# A nanobody against ribosomal protein bS6

The target is bS6, a protein of the small ribosomal subunit, from Candidatus Caldatribacterium.

Target sequence: MQEYELGVVIRPTLTEDGVQSVVEKLKNTIVDQGGVVNAVDFWGKRRLAYPIEKQREGYYVFLRFAISPRNVAEVSRVVRYTEDILRHILVKEEKARSKEKPQAPEEAEVQALTGERETDVPTQSE

Starting nanobody: QVQLQESGGGLVQAGGSLRLSCAASGSIAGFRQLTWYRQAPGKQREWVATMNYNGATYYASSVEGRFTLSRDNAKNTVYLQMNSLKPEDTAVYYCNLWESNRDYWGQGTQVTVSS

This is the structural model for those sequences.
């Protein structure tokens, strides 16, 4: 299995229970695909660099998990079709782990999470 | 409601072994993940090992090869066999059982590894 980190920006208009429900949906998806969830980090509500869908804030949550690479695309698909998720980034974890996250994605990754830029990668997105 | 009680911690010399137990007050057969975490003083809680519902196991790189996770559904108990212990393994160890929308946590058991 390969290790990944999924960062999501969740709609700020949800209650805390709503945010938890989104996260539980993602955890269940990972486990249903034969993966294991290693960690869930809630960073709380944060201001966005730019508005996404008229939202100026979002709940930042990071999930670390292991899954077969052939099954990770389904996790990405579920994330893309979850309307309460404004943005996401999925990153393959490196073996040389830092105790910090790969920083709240470097500037470019943060921009991807804010929705100003691009399609999310899984890199094989063609 | 399921209650969890960890046991088996204690003081051990480096290179030694301990077996931690997590006894549940109810059935563990339906849980989706069975996880051990640990927390040393002044540090963040660290993931140690997870078993998913189909028996697949996954370990943090710092413990892989030394720790073994197992379960006994008849006794409603999860085990962590810890071999070749190092002073860096000193922490309070917590058992977590997750079932879809519900997490259950034990109160923890102390493991102290002296050099």
């Amino acid at each position: 299995m390969q290790e990944y980190e999924l960062g999501v920006v969740i709609r700020p208009t949800l209650t805390e229970d709503g945010v938890q429900s989104v996260v539980e949906k993602l955890k269940n998806t990972i486990v249903d695909q034969g993966g294991v969830v290693n960690a869930v980090d809630f960073w709380g509500k944060r201001r966005l660099a730019y508005p996404i869908e008229k939202q100026r804030e979002g709940y930042y949550v990071f999930l670390r998990f292991a899954i077969s690479p052939r099954n990770v695309a389904e996790v990405s698909r579920v994330v893309r079709y979850t309307e309460d998720i404004l943005r996401h980034i999925l990153v393959k974890e490196e073996k040389a782990r830092s105790k910090e996250k790969p920083q709240a994605p470097e500037e470019a990754e943060v921009q991807a999470l804010t929705g100003e830029r691009e399609t999310d990668v899984p890199t094989q997105s063609e | 409601q399921v209650q969890l009680q960890e046991s088996g911690g204690g003081l051990v010399q480096a290179g030694g072994s301990l077996r931690l137990s997590c006894a549940a007050s109810g059935s563990i057969a339906g849980f989706r993940q069975l996880t051990w975490y640990r927390q040393a003083p002044g540090k963040q809680r660290e993931w140690v090992a997870t078993m998913n519902y189909n028996g697949a196991t996954y370990y943090a790189s710092s413990v892989e090869g030394r720790f073994t996770l197992s379960r006994d559904n008849a006794k409603n108990t999860v085990y962590l066999q810890m071999n070749s212990l190092k002073p860096e393994d000193t922490a309070v160890y917590y058992c977590n059982l997750w079932e879809s929308n519900r997490d259950y946590w034990g109160q923890g058991t102390q493991v102290t590894v002296s050099s």

The site combines a helical face (E24, K27, N28, V31, D32), a strand (V36 to A39) and loop residues M1 and G35. Numbering runs sequentially along each chain, with no antibody scheme. Every structure and outcome here is computed, and none is measured. Each step mutates the parent, the best design so far.

## The binding loops across the site

Problem: Is the R32I+Y58N variant predicted to hold the target as well as the starting design?

Solution: No, far less well. Binder R32, in CDR1, hydrogen-bonds to target N28, rests on V31 and forms a salt bridge with D32. Binder Y58, in CDR2, covers target M1 and V36. The variant has no reliable placement. Isoleucine cannot make the polar bonds and asparagine offers little hydrophobic surface, so either could be responsible.

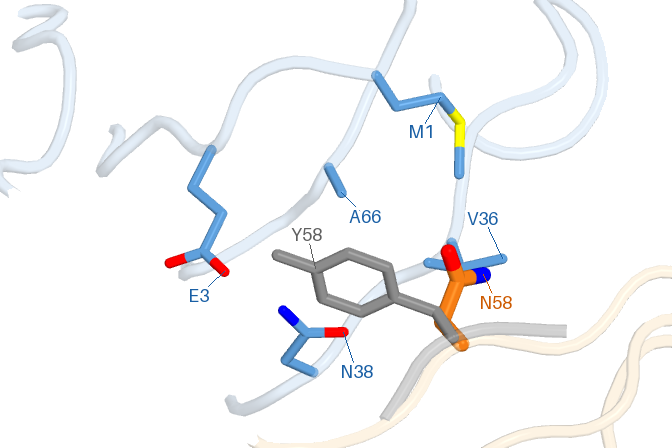
Y58N, overlaid on the parent's pose near target M1, V36 and N38, with the old side chain gray, the new one orange and target residues blue. These views use one predicted model apiece and draw its polar contacts as dashes; the text goes by what most predictions agree on, which may be fewer bonds.

Problem: Does W98L do anything to predicted binding?

Solution: Yes, it weakens it greatly. The CDR3 tryptophan lies across target E24, K27, N28 and V31 and hydrogen-bonds to E24. With leucine the pose becomes uncertain, probably for want of the broad ring and its NH donor.

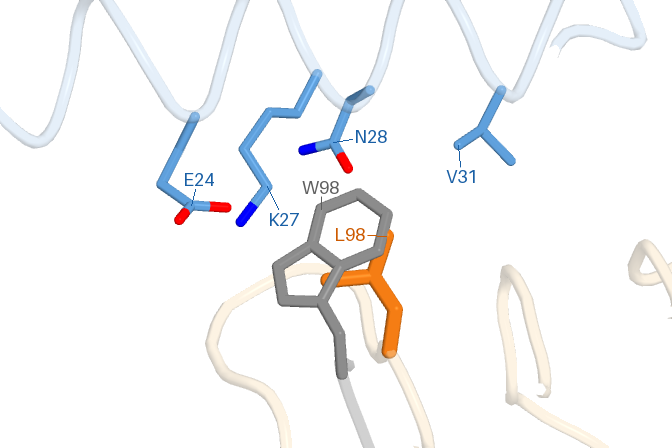
W98L beside target E24, K27, N28 and V31.

Problem: Would S100A+D103P make the modelled binding worse or better?

Solution: Much worse. In CDR3, S100 only grazes target E24, and D103 sits near that same negative charge. Removing the repulsion sounds helpful, yet no dependable complex emerges. Proline may distort the loop, but the two mutations are not tested apart.

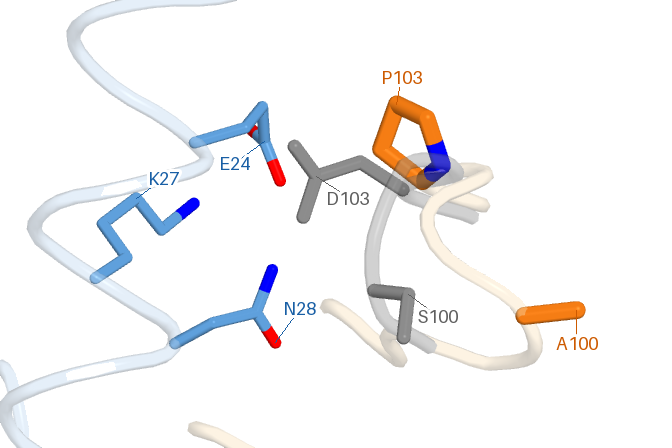
S100A+D103P, overlaid on the parent's pose near target E24, K27 and N28.

Problem: Could Y53I give a tighter predicted hold?

Solution: No, a far looser one. This CDR2 tyrosine rests against target V31, and with isoleucine the binder finds no settled position. Both residues can pack against valine, so the contacts leave the loss unexplained.

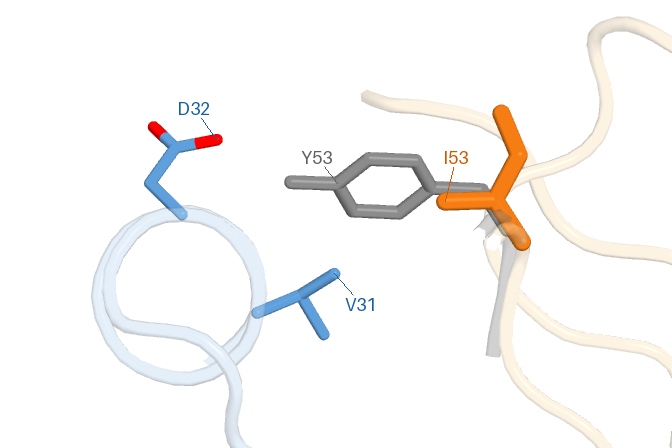
Y53I beside target V31 and D32.

## CDR3, CDR1 and the helical face

Problem: Is the N101G variant expected to be a stronger binder than the parent, or a weaker one?

Solution: A stronger one. The CDR3 asparagine only brushes target E24. With glycine the pose shifts, and the backbone at 101 hydrogen-bonds to E24. Having no side chain plausibly lets the loop settle against the helix. This variant becomes the parent.

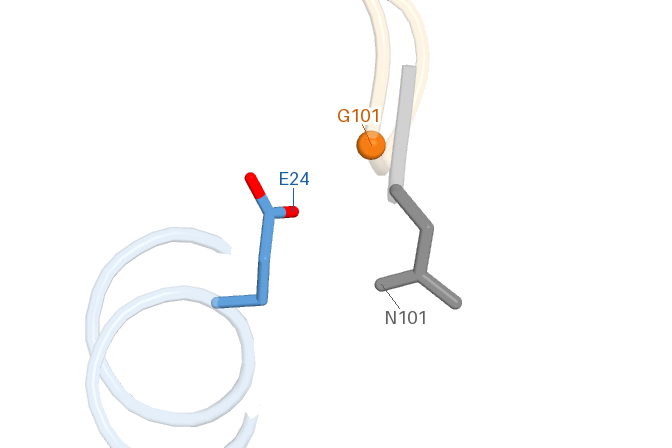
N101G beside target E24.

Problem: Is G101V positive, negative or null for predicted affinity?

Solution: Negative, most likely. Valine loses the backbone bond and hardly reaches target E24. Binder S100 gains a backbone hydrogen bond to target N28, but binder D103 comes near the like charge of E24. A branched side chain may restrict the turn that glycine allows.

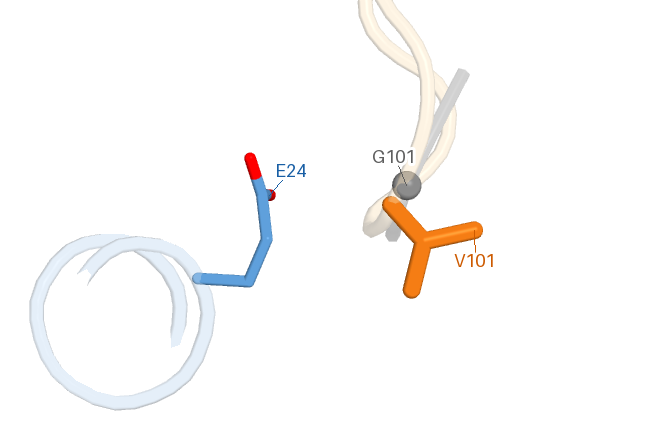
G101V beside target E24.

Problem: Does the R32V variant hold on as well as the parent in the model?

Solution: No, far less well, and its placement is unreliable. Short, nonpolar valine can replace neither arginine's hydrogen bond to target N28 nor its salt bridge with D32. Here the mutation comes alone, which suggests that losing R32 could suffice to explain the first step.

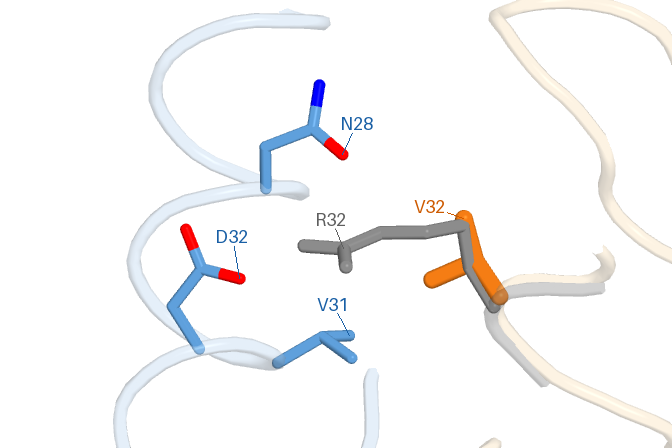
R32V, overlaid on the parent's pose near target N28, V31 and D32.

Problem: Does Q33F change the computed binding at all?

Solution: Yes, it weakens it sharply. This CDR1 glutamine nestles against target V31, V36 and V37 and hydrogen-bonds to the V37 backbone. Phenylalanine yields no trustworthy pose. The valines look inviting for a ring, but an exposed strand backbone probably needs a polar partner.

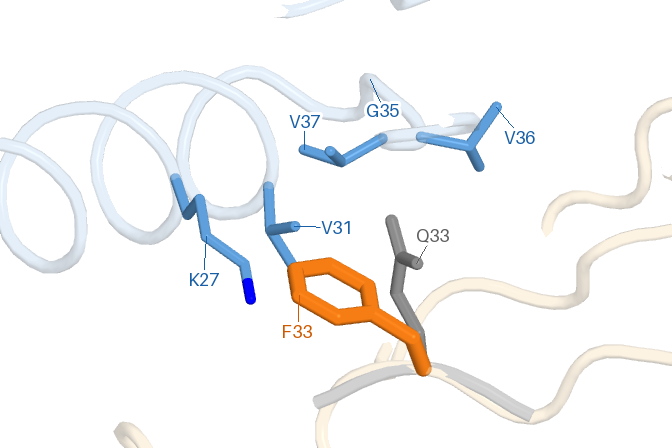
Q33F, overlaid on the parent's pose near target V31, V36 and V37.

Problem: Would W98Q leave predicted binding better or worse?

Solution: Far worse. In this parent, tryptophan covers target E24, K27, N28 and V31 without the hydrogen bond, and glutamine leaves the docking uncertain. Since leucine also loses, the large flat surface seems to be what matters.

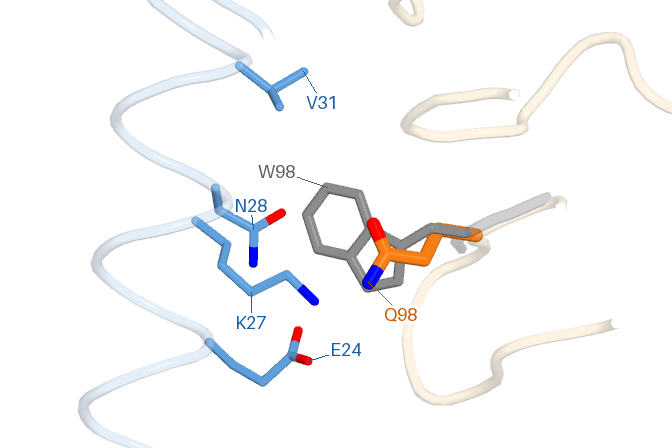
W98Q, overlaid on the parent's pose near target E24, K27, N28 and V31.

Problem: Could G101D tighten the modelled hold?

Solution: No, it loosens it greatly. The parent's glycine bonds to target E24 through its backbone, whereas the variant has no convincing pose. Aspartate probably stiffens the turn and brings a repelling charge toward E24.

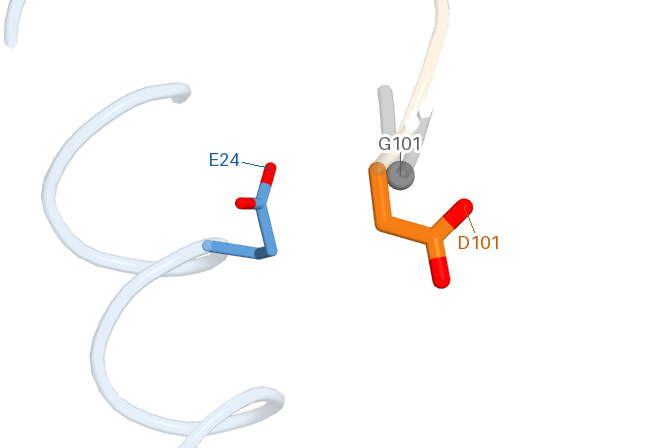
G101D beside target E24.

Problem: Which better describes the E99L variant in prediction, stronger than the parent or weaker?

Solution: Stronger. Neither side chain at this CDR3 position makes lasting contact with the target. The pose shifts, and binder G101 even loses its bond to target E24, so contacts do not explain the gain. Loop shape or reduced negative charge may contribute. L99 is carried forward.

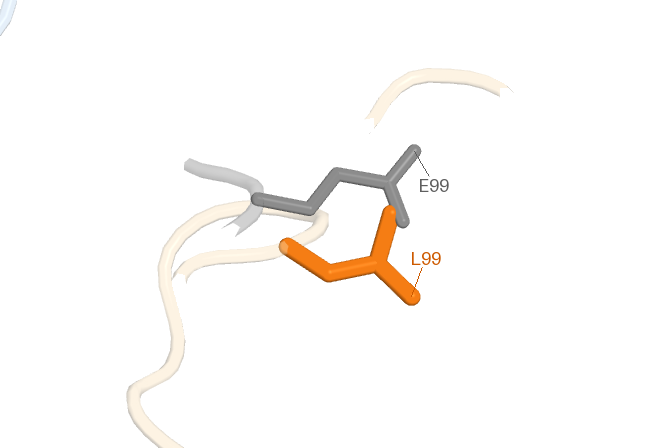
E99L, with no target residue close enough to draw.

## CDR2, the strand edge and the neighbouring loops

Problem: How does N52F rate for expected affinity: positive, negative or null?

Solution: Strongly negative, most likely. The CDR2 asparagine lightly brushes target G35 and V36, and with phenylalanine no clear binding position emerges. A rigid, nonpolar ring may fit poorly against the exposed backbone there.

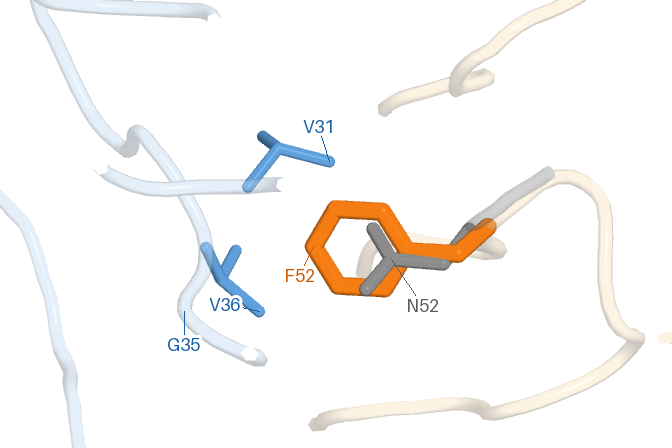
N52F, overlaid on the parent's pose near target V31, G35 and V36.

Problem: With L99 in place, is the W98Q variant predicted to hold on as well as the parent?

Solution: No, far less well. Tryptophan now both covers the helix and hydrogen-bonds to target E24, and glutamine again leaves the pose in doubt. The need for the ring apparently survives the change next door.

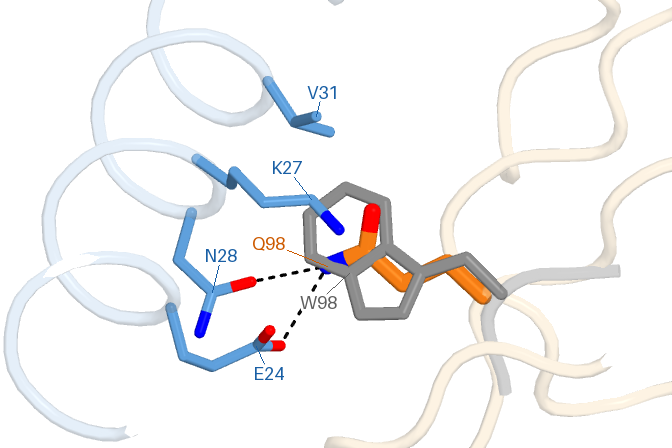
W98Q beside target E24, K27, N28 and V31.

Problem: Does N52Q do anything to modelled binding?

Solution: Yes, it strengthens it. Asparagine only skims target G35 and V36, while glutamine, one carbon longer, hydrogen-bonds to the G35 backbone. The pose shifts and binder Q33 leaves target V31. Set against phenylalanine, this suggests that the position rewards reach with a polar tip. Q52 joins the parent.

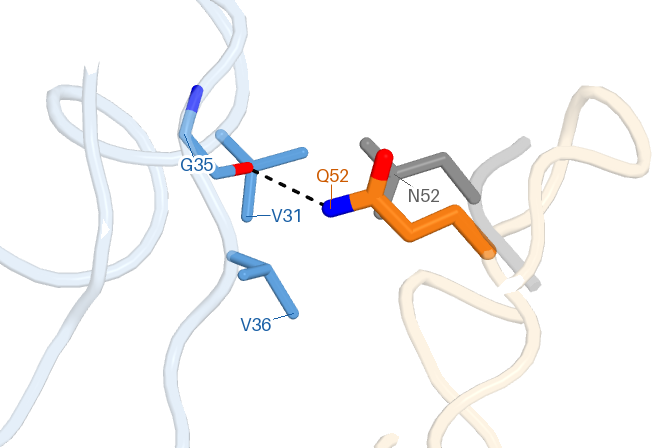
N52Q beside target V31, G35 and V36.

Problem: Would L99R+G101N make predicted binding worse or better?

Solution: Much worse. Binder position 99 still has no lasting target contact, and N101 presses on target E24 where glycine only grazed it. More contact need not mean a better design. Both mutations replace residues that brought gains, and their shares of the loss are unknown.

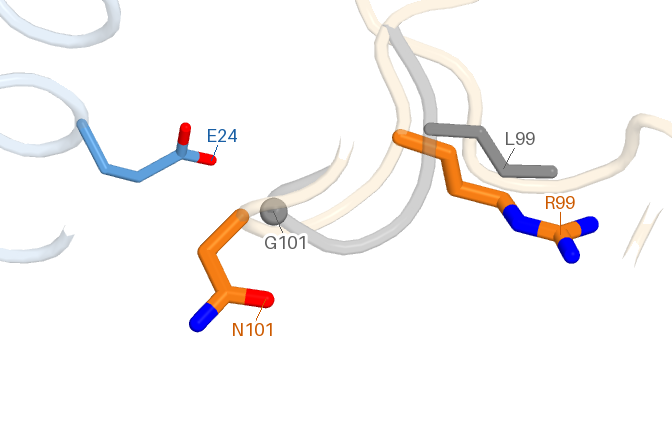
L99R+G101N near target E24.

Problem: Could T50M+G101I give a tighter computed hold?

Solution: No, a far looser one, with no dependable pose. In the parent, CDR2's T50 sits against target V36 and G101 skims target E24. Methionine may crowd the strand, or isoleucine may hinder the turn as valine seems to.

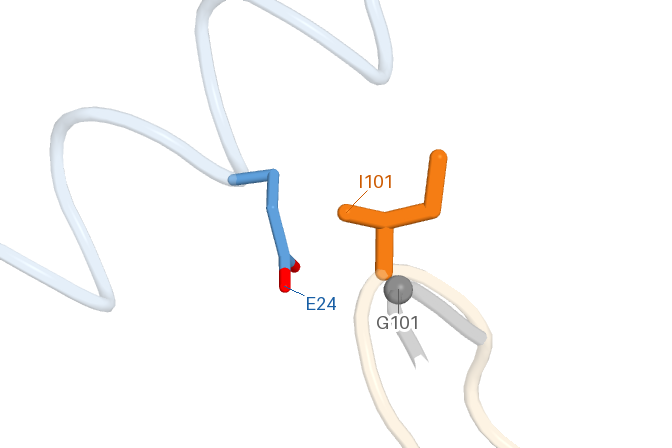
G101I, overlaid on the parent's pose near target E24.

Problem: Is the R32Y+G101H variant predicted to be stronger or weaker than the parent?

Solution: Far weaker, and its placement is uncertain. Binder R32 engages target N28, V31 and D32, and tyrosine cannot reproduce its salt bridge. Histidine adds bulk where glycine just reaches target E24. Either change could account for the loss.

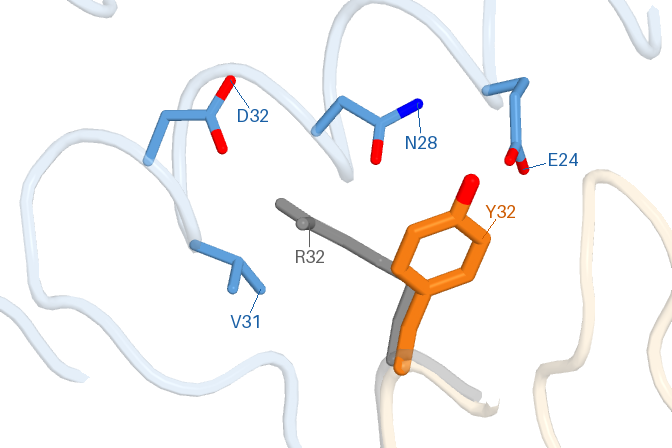
R32Y, overlaid on the parent's pose near target N28, V31 and D32.

Problem: Is Y53S+Y58F positive, negative or null for predicted affinity?

Solution: Positive, most likely. Binder S53 gives up tyrosine's contact with target V31, while F58 still covers target M1 and V36. So neither that V31 contact nor the hydroxyl at 58 appears essential, and the earlier isoleucine may simply have suited the loop badly. Neither mutation can take sole credit, and both are kept.

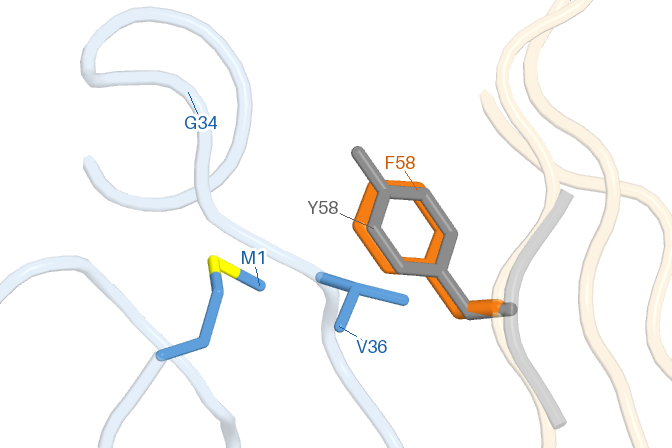
Y58F beside target M1, G34 and V36.

## The whole interface

The best design carries N52Q+Y53S+Y58F+E99L+N101G. It is predicted to bind far better than the start, with a confidently modelled interface.

Final nanobody: QVQLQESGGGLVQAGGSLRLSCAASGSIAGFRQLTWYRQAPGKQREWVATMQSNGATFYASSVEGRFTLSRDNAKNTVYLQMNSLKPEDTAVYYCNLWLSGRDYWGQGTQVTVSS

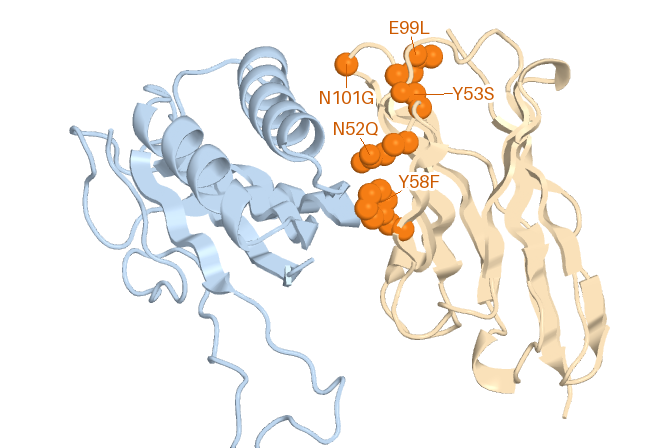
The final complex, with the target pale blue, the binder pale orange and side chains that differ from the start as orange spheres.

On the helix, the predictions favor a broad aromatic ring at binder 98 and a long, positive side chain at 32 that reaches target N28 and D32. Along the strand edge they favor glutamines at 33 and 52, bonded to the backbones of target V37 and G35, and an aromatic ring at 58 over M1 and V36. Leucine at 99 and glycine at 101 seem to help through the loop itself.

The final model also has binder T50 against target V36, framework W47 and Y37 at target N38, and binder D103 in a salt bridge with target K27, though no step tests these alone.

The predictions argue against replacing W98 or R32, putting phenylalanine at 33 or 52, using isoleucine at 53, and giving 101 a side chain, especially an acidic one near target E24.